The target is the DNA-directed RNA polymerase sigma-70 factor from Bacteroidota.

Target sequence: MGDSEVIKMYLKYQSEQCFSLLYNRYVKKVYAKCISILKEESLARDATQEIFLKIFLNLIRFEEKARFSTWVYAITYNYCIDFLRRSKKAVELFSDDFDKITDIEDEVSDEVLLNMEIGQLKSVLDSLALGDRLMLLMKYQDDLSIKEISLIVSKSESAVKMQLKRAKAKAQKNRMILEENEKKSK

Starting nanobody, numbered sequentially along the chain: EVQLVESGGGVVQPGGSLRLSCAASGFTISNYAMYWYRQAAGIERELIASIRMLGVFDYVDSVKGRFTISRDNSENTMYLQMNSLRAEDTGLYYCAATPGFSLDEDDFYWGQGTLVTVSS

Predicted structure:
């Protein structure tokens, strides 16, 4: 049963089973995004609870202009960014220097990212500024299209493409630095 | 040029209603996260309601059930319907918009504010 059918049944009949299906489909994915953004387990657990409350309270207003998964991820990312904004810990997390950088850069292939070991990939992603990390997660973990990402982050598709290109280049650079540091520590 | 202009503020009795408007120019509001903030005298400006892309609404607890945020994309205008107004709702009301993931509220687009006074 697809998400759209479950949502329609929930909204019509208020079925506890339909709510549980949606919760169980997304709870681990939402938590994984929260821990990647907030970095602390207690914050991520609290955020996950608040995000599902927001999903539940806003479900009647879900318009099928995007996939339900895209809508869930938009709520998730926006909640976490709002949380960081209120805490003022992450003033540098998003860079808008895309417009200020004129670069002729070599295209970093997706194979570089796909060939990393899982532990190495986590370290590389954690070394990136939050905006770049989120772009890579949205594109390659969440399988979001450029258009879906543009809706979530409120940027043009061309700006999203350029930020993804920069984020891949930074990930490759940071991978090389981390590999060099591992050699020094044996 | 991006511009946000609030209107609809005024003096109202406790229990009364007002509808605030935020007219946007220079951008399409359906593509932006939009916010209402209020600032009472001597207090920091506080977020009270938001409407985000993909139709997600949020409210601070003190206004839930009394205030309703909405938007009319054909008029490029956001609204705040305020019902059951209380004296503590008195303040300067701002609309704001963000073009993306900005963590600094100083980077938001801000209106100039509209004054709401709730007095007997």
């Amino acid at each position: 049963m697809g998400d759209s059918e479950v949502i329609k049944m929930y909204l019509k009949y208020q079925s506890e089973q339909c709510f549980s299906l949606l919760y169980n489909r997304y709870v681990k994915k939402v938590y994984a995004k929260c821990i990647s953004i907030l970095k602390e387990e207690s914050l991520a657990r609290d955020a996950t609870q608040e995000i599902f409350l927001k999903i539940f309270l806003n479900l009647i207003r879900f318009e099928e202009k995007a996939r339900f998964s895209t809508w869930v991820y938009a709520i998730t990312y926006n909640y976490c960014i709002d949380f960081l904004r209120r805490s003022k810990k992450a003033v540098e997390l998003f860079s808008d220097d895309f417009d200020k950088i004129t670069d002729i850069e070599d295209e970093v292939s997706d194979e570089v990212l796909l060939n990393m070991e899982i532990g190495q990939l986590k370290s590389v992603l954690d070394s990136l500024a939050l905006g770049d990390r989120l772009m890579l997660l949205m594109k390659y973990q969440d399988d979001l299209s450029i258009k879906e990402i543009s809706l979530i982050v409120s940027k043009s598709e061309s700006a999203v493409k350029m930020q993804l290109k920069r984020a891949k280049a930074k990930a490759q650079k940071n991978r090389m630095i981390l590999e060099e540091n591992e050699k020094k520590s044996k | 040029e991006v511009q946000l202009v609030e209107s609809g503020g005024g003096v109202v009795q406790p229990g009364g209603s007002l509808r605030l408007s935020c007219a946007a120019s220079g951008f399409t509001i359906s593509n932006y996260a939009m916010y209402w903030y209020r600032q009472a005298a001597g207090i920091e400006r506080e977020l009270i309601a938001s409407i985000r892309m993909l139709g997600v609404f949020d409210y601070v607890d003190s206004v839930k059930g009394r205030f309703t945020i909405s938007r009319d994309n054909s008029e490029n205008t956001m609204y705040l319907q305020m019902n059951s107004l209380r004296a503590e709702d008195t303040g300067l009301y701002y609309c704001a918009a963000t073009p993306g993931f900005s963590l600094d509220e100083d980077d938001f687009y801000w209106g100039q504010g509209t004054l709401v006074t709730v007095s007997s």

Every structure and binding outcome here is a computed prediction, with no experimental measurement behind it.

The first mutant changes F to T at position 57, in the binder's CDR2, where the ring rests against target R61. Predicted binding is worse than for the starting design, which remains the incumbent, or best design so far. No reliable complex emerges, but threonine is probably too small to replace a flat ring beside arginine.

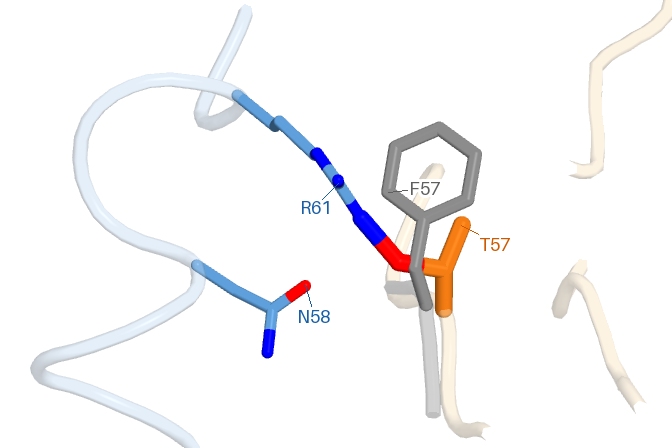
F to T at position 57 near target N58 and R61, with the old side chain gray, the new one orange and target residues blue. These views use one predicted model apiece and draw its polar contacts as dashes; the description keeps to bonds found in a majority of the models.

Next comes V to T at position 56, a CDR2 residue touching target W71 and I75. Set against the incumbent, the mutant is indistinguishable in predicted binding. Threonine keeps target I75, loses W71 and hydrogen bonds to N78. Elsewhere, the binder gains contacts with target D82 and R85 and loses others with R61, W71 and I81. These changes may cancel, and valine stays.

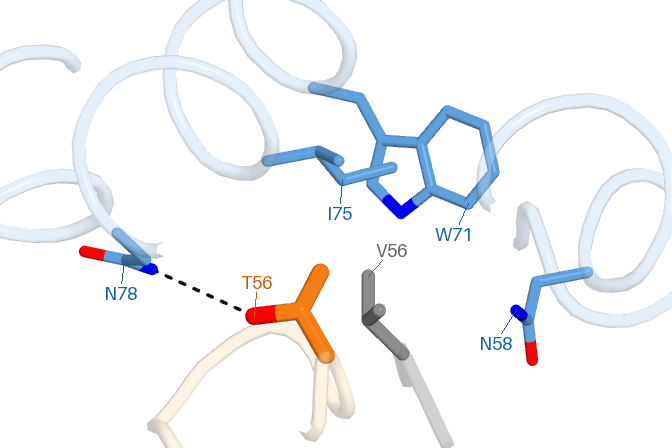
V to T at position 56, with target N58, W71, I75 and N78.

R to T at position 52 replaces a CDR2 arginine that lies against target N78 and forms a salt bridge with D82, close to the like charge of R85. The substitution is predicted to be unfavorable for binding. The mutant cannot be placed with confidence, but losing the salt bridge plausibly outweighs any relief from repulsion.

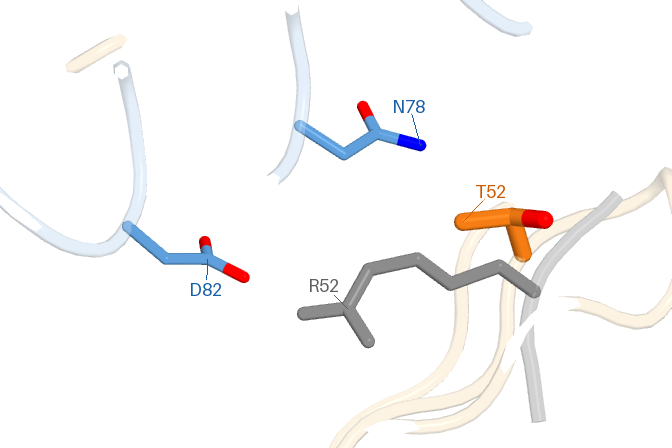
R to T at position 52, with target N78 and D82.

In CDR3, G to Y at position 100 adds a ring where glycine only grazes target V153 and S154. The prediction is poorer binding. No dependable structure shows why, though the loop may need glycine's small size or backbone freedom.

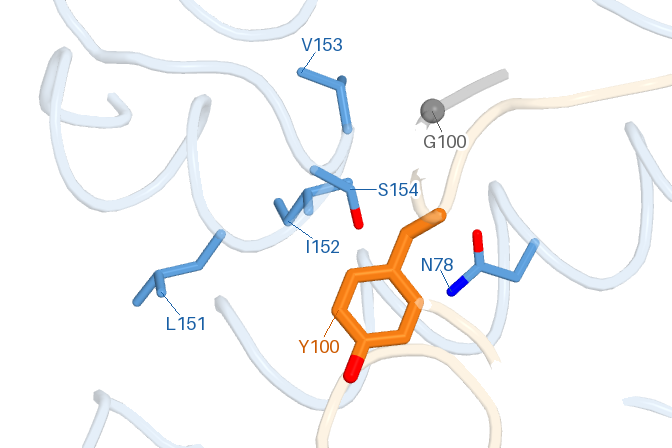
G to Y at position 100, laid onto the incumbent's pose, with target N78 and L151 through S154.

One mutant combines A to H at position 33, in CDR1, with L to V at position 54, in CDR2. The alanine brushes target S154, while the leucine rests on target W71 and shares a backbone hydrogen bond with it. The interface is expected to be worse than the incumbent's. Its geometry is uncertain, and neither substitution can be blamed alone.

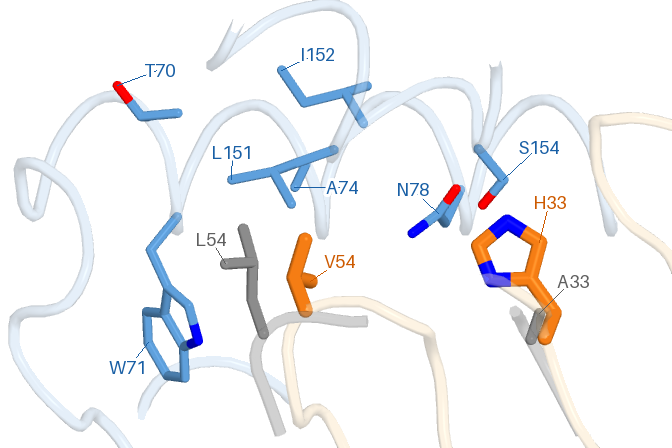
A to H at position 33 and L to V at position 54, with target residues including W71, L151 and S154.

N to S at position 31, in CDR1, comes with F to V at position 101, in CDR3. The asparagine just reaches target S154, whereas the phenylalanine sits among target Y77, L134, M138 and V153. The modelled effect on binding is detrimental. No convincing pose results. Valine may underfill this hydrophobic patch, although the two effects are not separated.

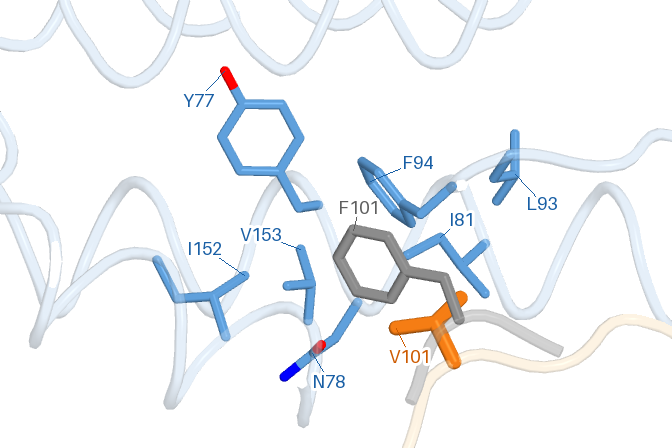
F to V at position 101, with target residues including Y77, I81 and V153.

N to L at position 31 alters that same lightly engaged asparagine beside target S154, this time alone. Compared with the incumbent, predicted binding is worse. The pose is unresolved, but a polar side chain may suit this site better than a hydrophobic one.

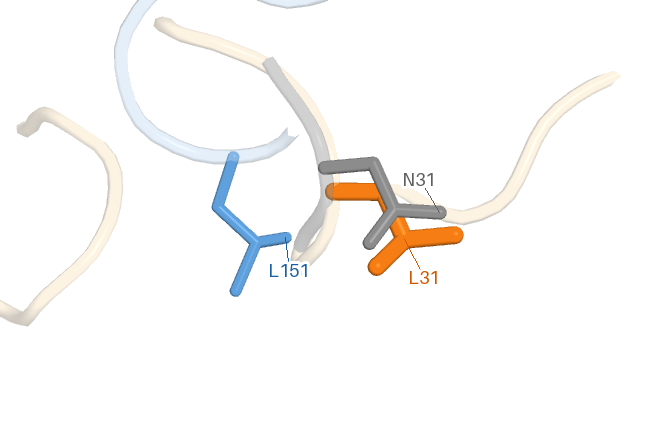
N to L at position 31, with target L151.

G to Y at position 55 replaces a CDR2 glycine that skims target N58 and R61. Set against the incumbent, this mutant has superior predicted binding and takes its place. Tyrosine also reaches target E63 and K65, but all its contacts are light and do not clearly explain the gain.

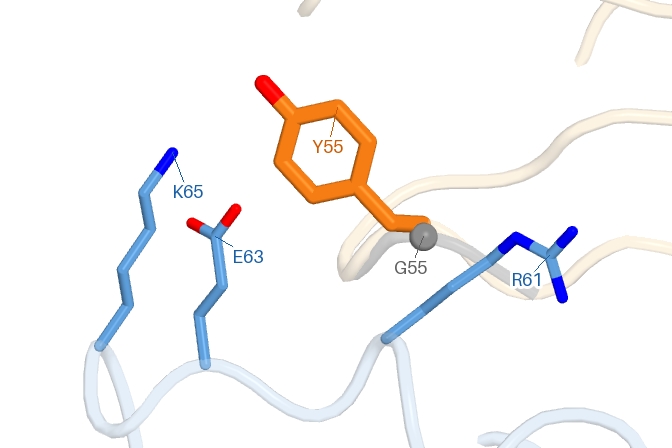
G to Y at position 55, with target R61, E63 and K65.

The next mutant pairs Y to K at position 55 with E to D at position 105. The tyrosine brushes target N58, R61, E63 and K65, and the CDR3 glutamate leans on target R85. The pair is predicted to be strongly unfavorable for binding. No reliable complex is obtained. Lysine might be repelled by target R61 and K65, or the shorter aspartate might fall short of R85.

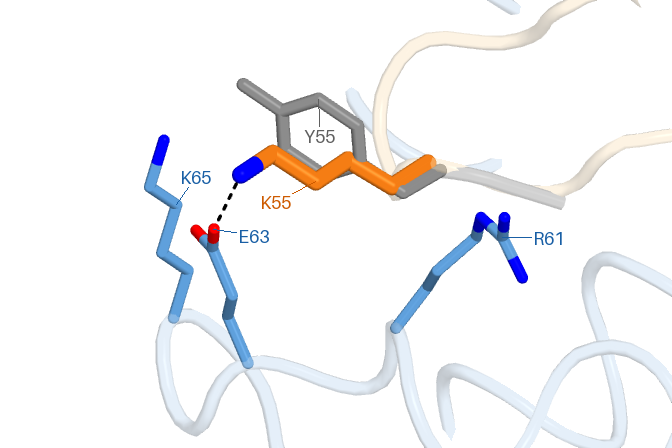
Y to K at position 55, with target R61, E63 and K65.

P to T at position 99 changes a CDR3 proline in slight contact with target V153, S154 and K155. The result is improved predicted binding, and this mutant, retaining Y55, becomes the incumbent. Threonine settles against target S154, and binder D58 now packs against its salt bridge partner, target K54. Removing proline's constraint may let the loop fit more closely.

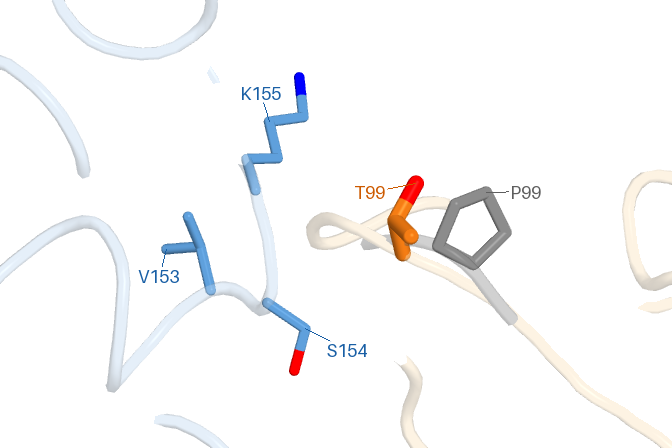
P to T at position 99, with target V153, S154 and K155.

D to Y at position 58 replaces that CDR2 aspartate paired with target K54. The interface is expected to be far worse than the incumbent's. The mutant has no trustworthy pose, but a bulky neutral ring cannot form the salt bridge, which is a likely cause.

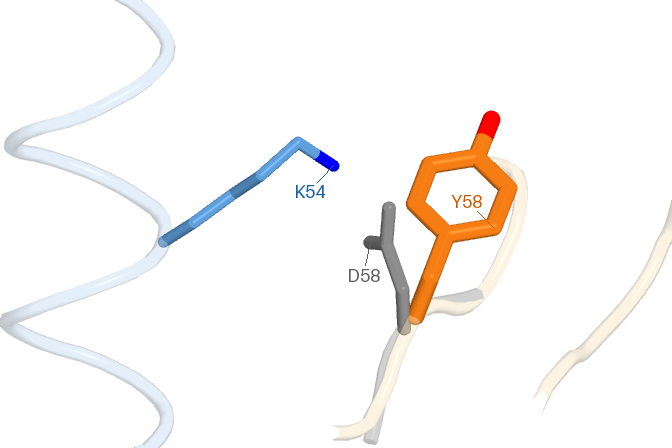
D to Y at position 58, laid onto the incumbent's pose, with target K54.

S to P at position 102 alters a CDR3 residue with a backbone hydrogen bond to target R85. The computed effect on binding is neutral, and the incumbent stands. Proline keeps the bond, which suggests that this contact does not need the serine side chain.

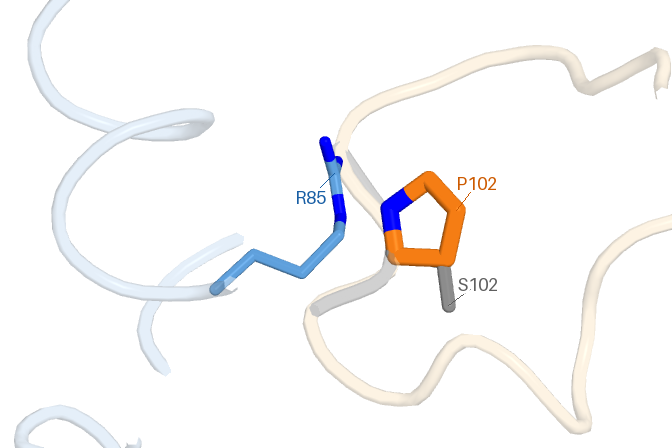
S to P at position 102, with target R85.

L to V at position 103 shortens a CDR3 side chain that touches target I81, L84, A90 and L130. Predicted binding is worse than the incumbent's. Valine retains only target I81, so leucine's reach appears to matter on this hydrophobic surface.

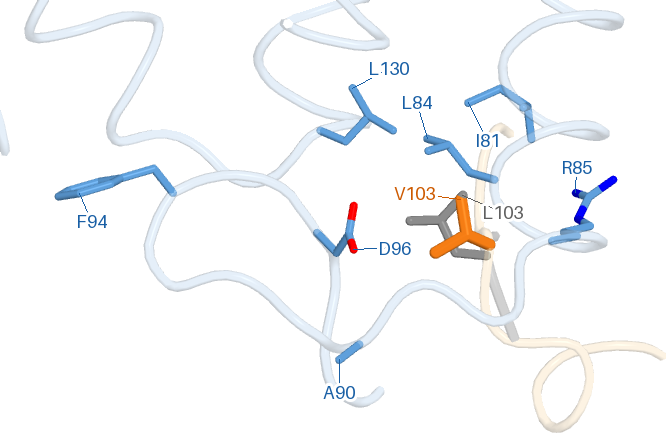
L to V at position 103, with target residues including I81, L84, A90 and L130.

L to F at position 54 enlarges the leucine that now contacts target W71 and L151, with a backbone hydrogen bond to W71. Set against the incumbent, the mutant is inferior in predicted binding. The ring keeps those interactions and adds target A66 and A74. Binder F101 gains target I152, while binder M53 loses its packing against target S154. The contacts do not readily explain the decline, though the ring may displace its neighbor.

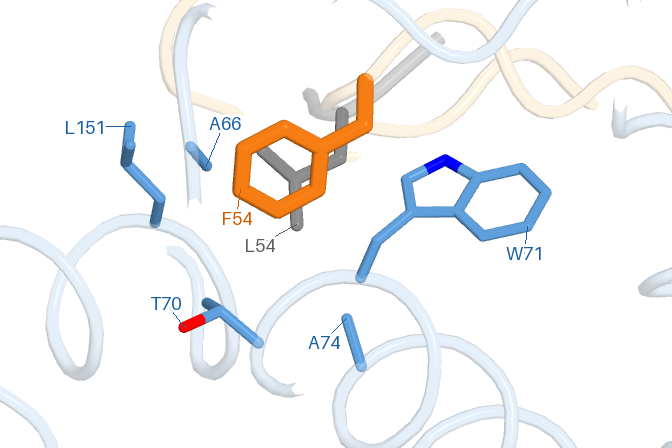
L to F at position 54, with target A66, T70, W71, A74 and L151.

L to V at position 54 now accompanies S to N at position 102. The leucine touches target W71 and L151, and the two positions make backbone hydrogen bonds to target W71 and R85, respectively. The prediction is much poorer binding, with no well-defined complex. Both mutants containing V54 fare badly, hinting that leucine's shape is preferred, but neither isolates that substitution.

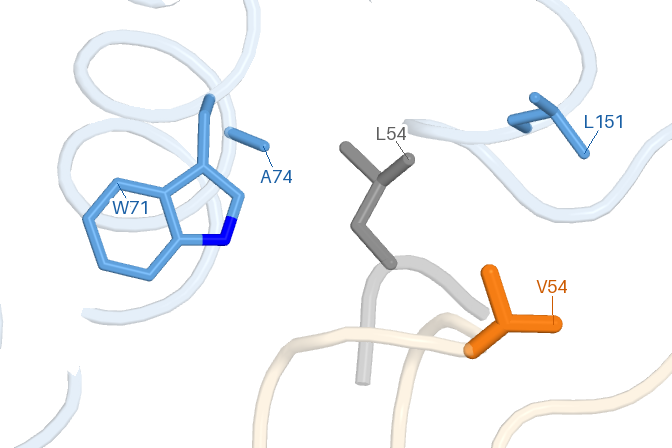
L to V at position 54, with target W71, A74 and L151.

Y to E at position 32 replaces a CDR1 tyrosine that only grazes target S154. The modelled effect on binding is severely detrimental. The pose is uncertain, and so light a contact does not explain the loss. The ring may instead support the binder's own loops.

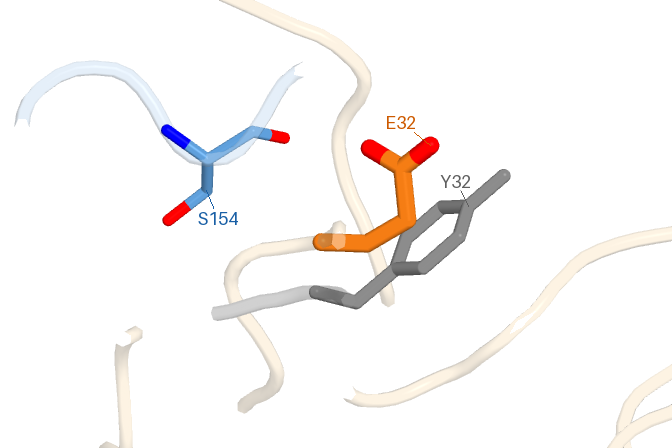
Y to E at position 32, with target S154.

Y to I at position 55 exchanges a ring that, in the current incumbent, lies against target E63. The interface is expected to be worse than the incumbent's. Isoleucine only skims target R61, E63 and K65. Tyrosine may offer a combination of reach and flat surface that glycine, lysine and isoleucine lack.

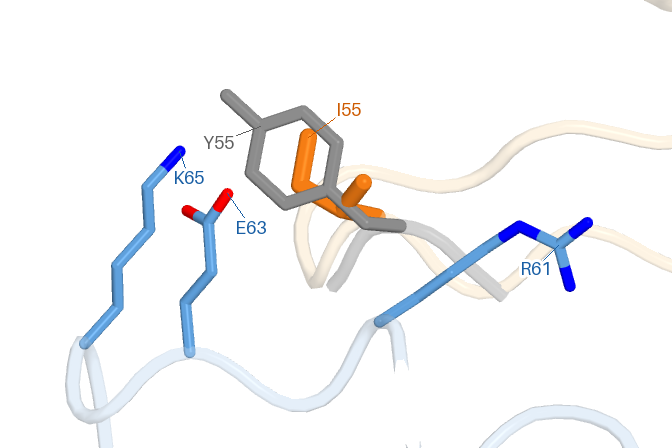
Y to I at position 55, with target R61, E63 and K65.

T to D at position 99 is combined with S to Q at position 102. The threonine rests on target S154, and the serine has its backbone hydrogen bond to target R85. The predicted effect on binding is strongly favorable, and both substitutions are carried forward.

Aspartate packs against target K155 and forms a salt bridge with it, while glutamine preserves the bond to R85. Binder N31 gains a backbone-to-backbone hydrogen bond with target K155 and contact with S156, and binder M53 reaches target S150. Binder F57 loses a backbone hydrogen bond to target N58, and binder D58 loses its packing against target K54 but keeps the salt bridge. The new charge pair is a plausible reason for the gain, although neither substitution is tested alone.

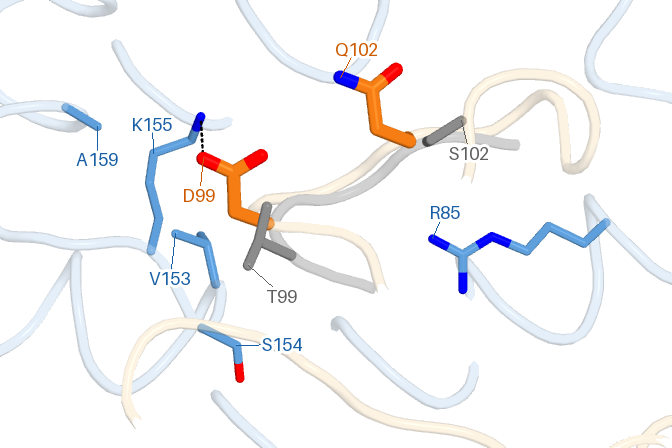
T to D at position 99 and S to Q at position 102, with target residues including R85, S154 and K155.

This mutant is the best of the series, with a confidently modelled interface and far better predicted binding than the start. It differs from the start by G to Y at position 55, P to D at position 99 and S to Q at position 102.

Final sequence: EVQLVESGGGVVQPGGSLRLSCAASGFTISNYAMYWYRQAAGIERELIASIRMLYVFDYVDSVKGRFTISRDNSENTMYLQMNSLRAEDTGLYYCAATDGFQLDEDDFYWGQGTLVTVSS

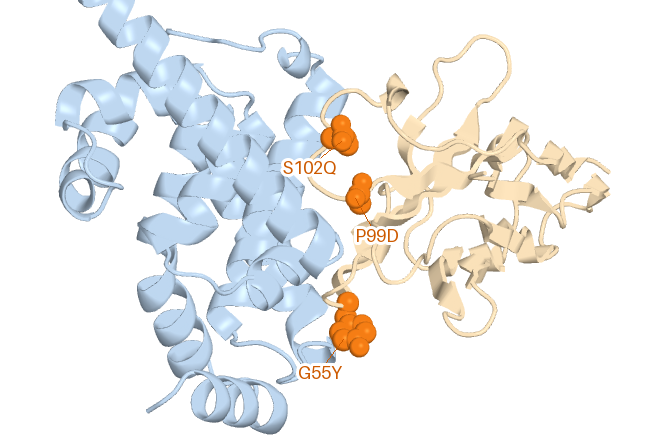
The whole final complex, with the target pale blue, the binder pale orange and side chains that differ from the start as orange spheres.

The predictions favor a binder that engages this target mainly through CDR2 and CDR3, with hydrophobic side chains of the appropriate size. In CDR2, they favor L54 against target W71 and L151, Y55 against target E63 and K65, and F57 against target R61. Position 56 accepts valine or threonine. In CDR3, they favor an aromatic F101 among target Y77, I81, L134, I152 and V153, and L103 reaching across target I81, L84, A90 and L130.

Complementary charges accompany this packing: binder R52 with target D82, binder D58 with target K54, and binder D99 with target K155, the last assessed only alongside Q102. Framework E44 also pairs with target K88, though it is never varied. Position 102 keeps its backbone bond to target R85 as serine, proline or glutamine.

The predictions disfavor removing the binder's charges at 52 and 58, shrinking its side chains at 55, 57 and 103, and adding a ring at 54 or 100. They also favor keeping binder N31 and Y32, since a residue that scarcely touches the target can still be costly to replace.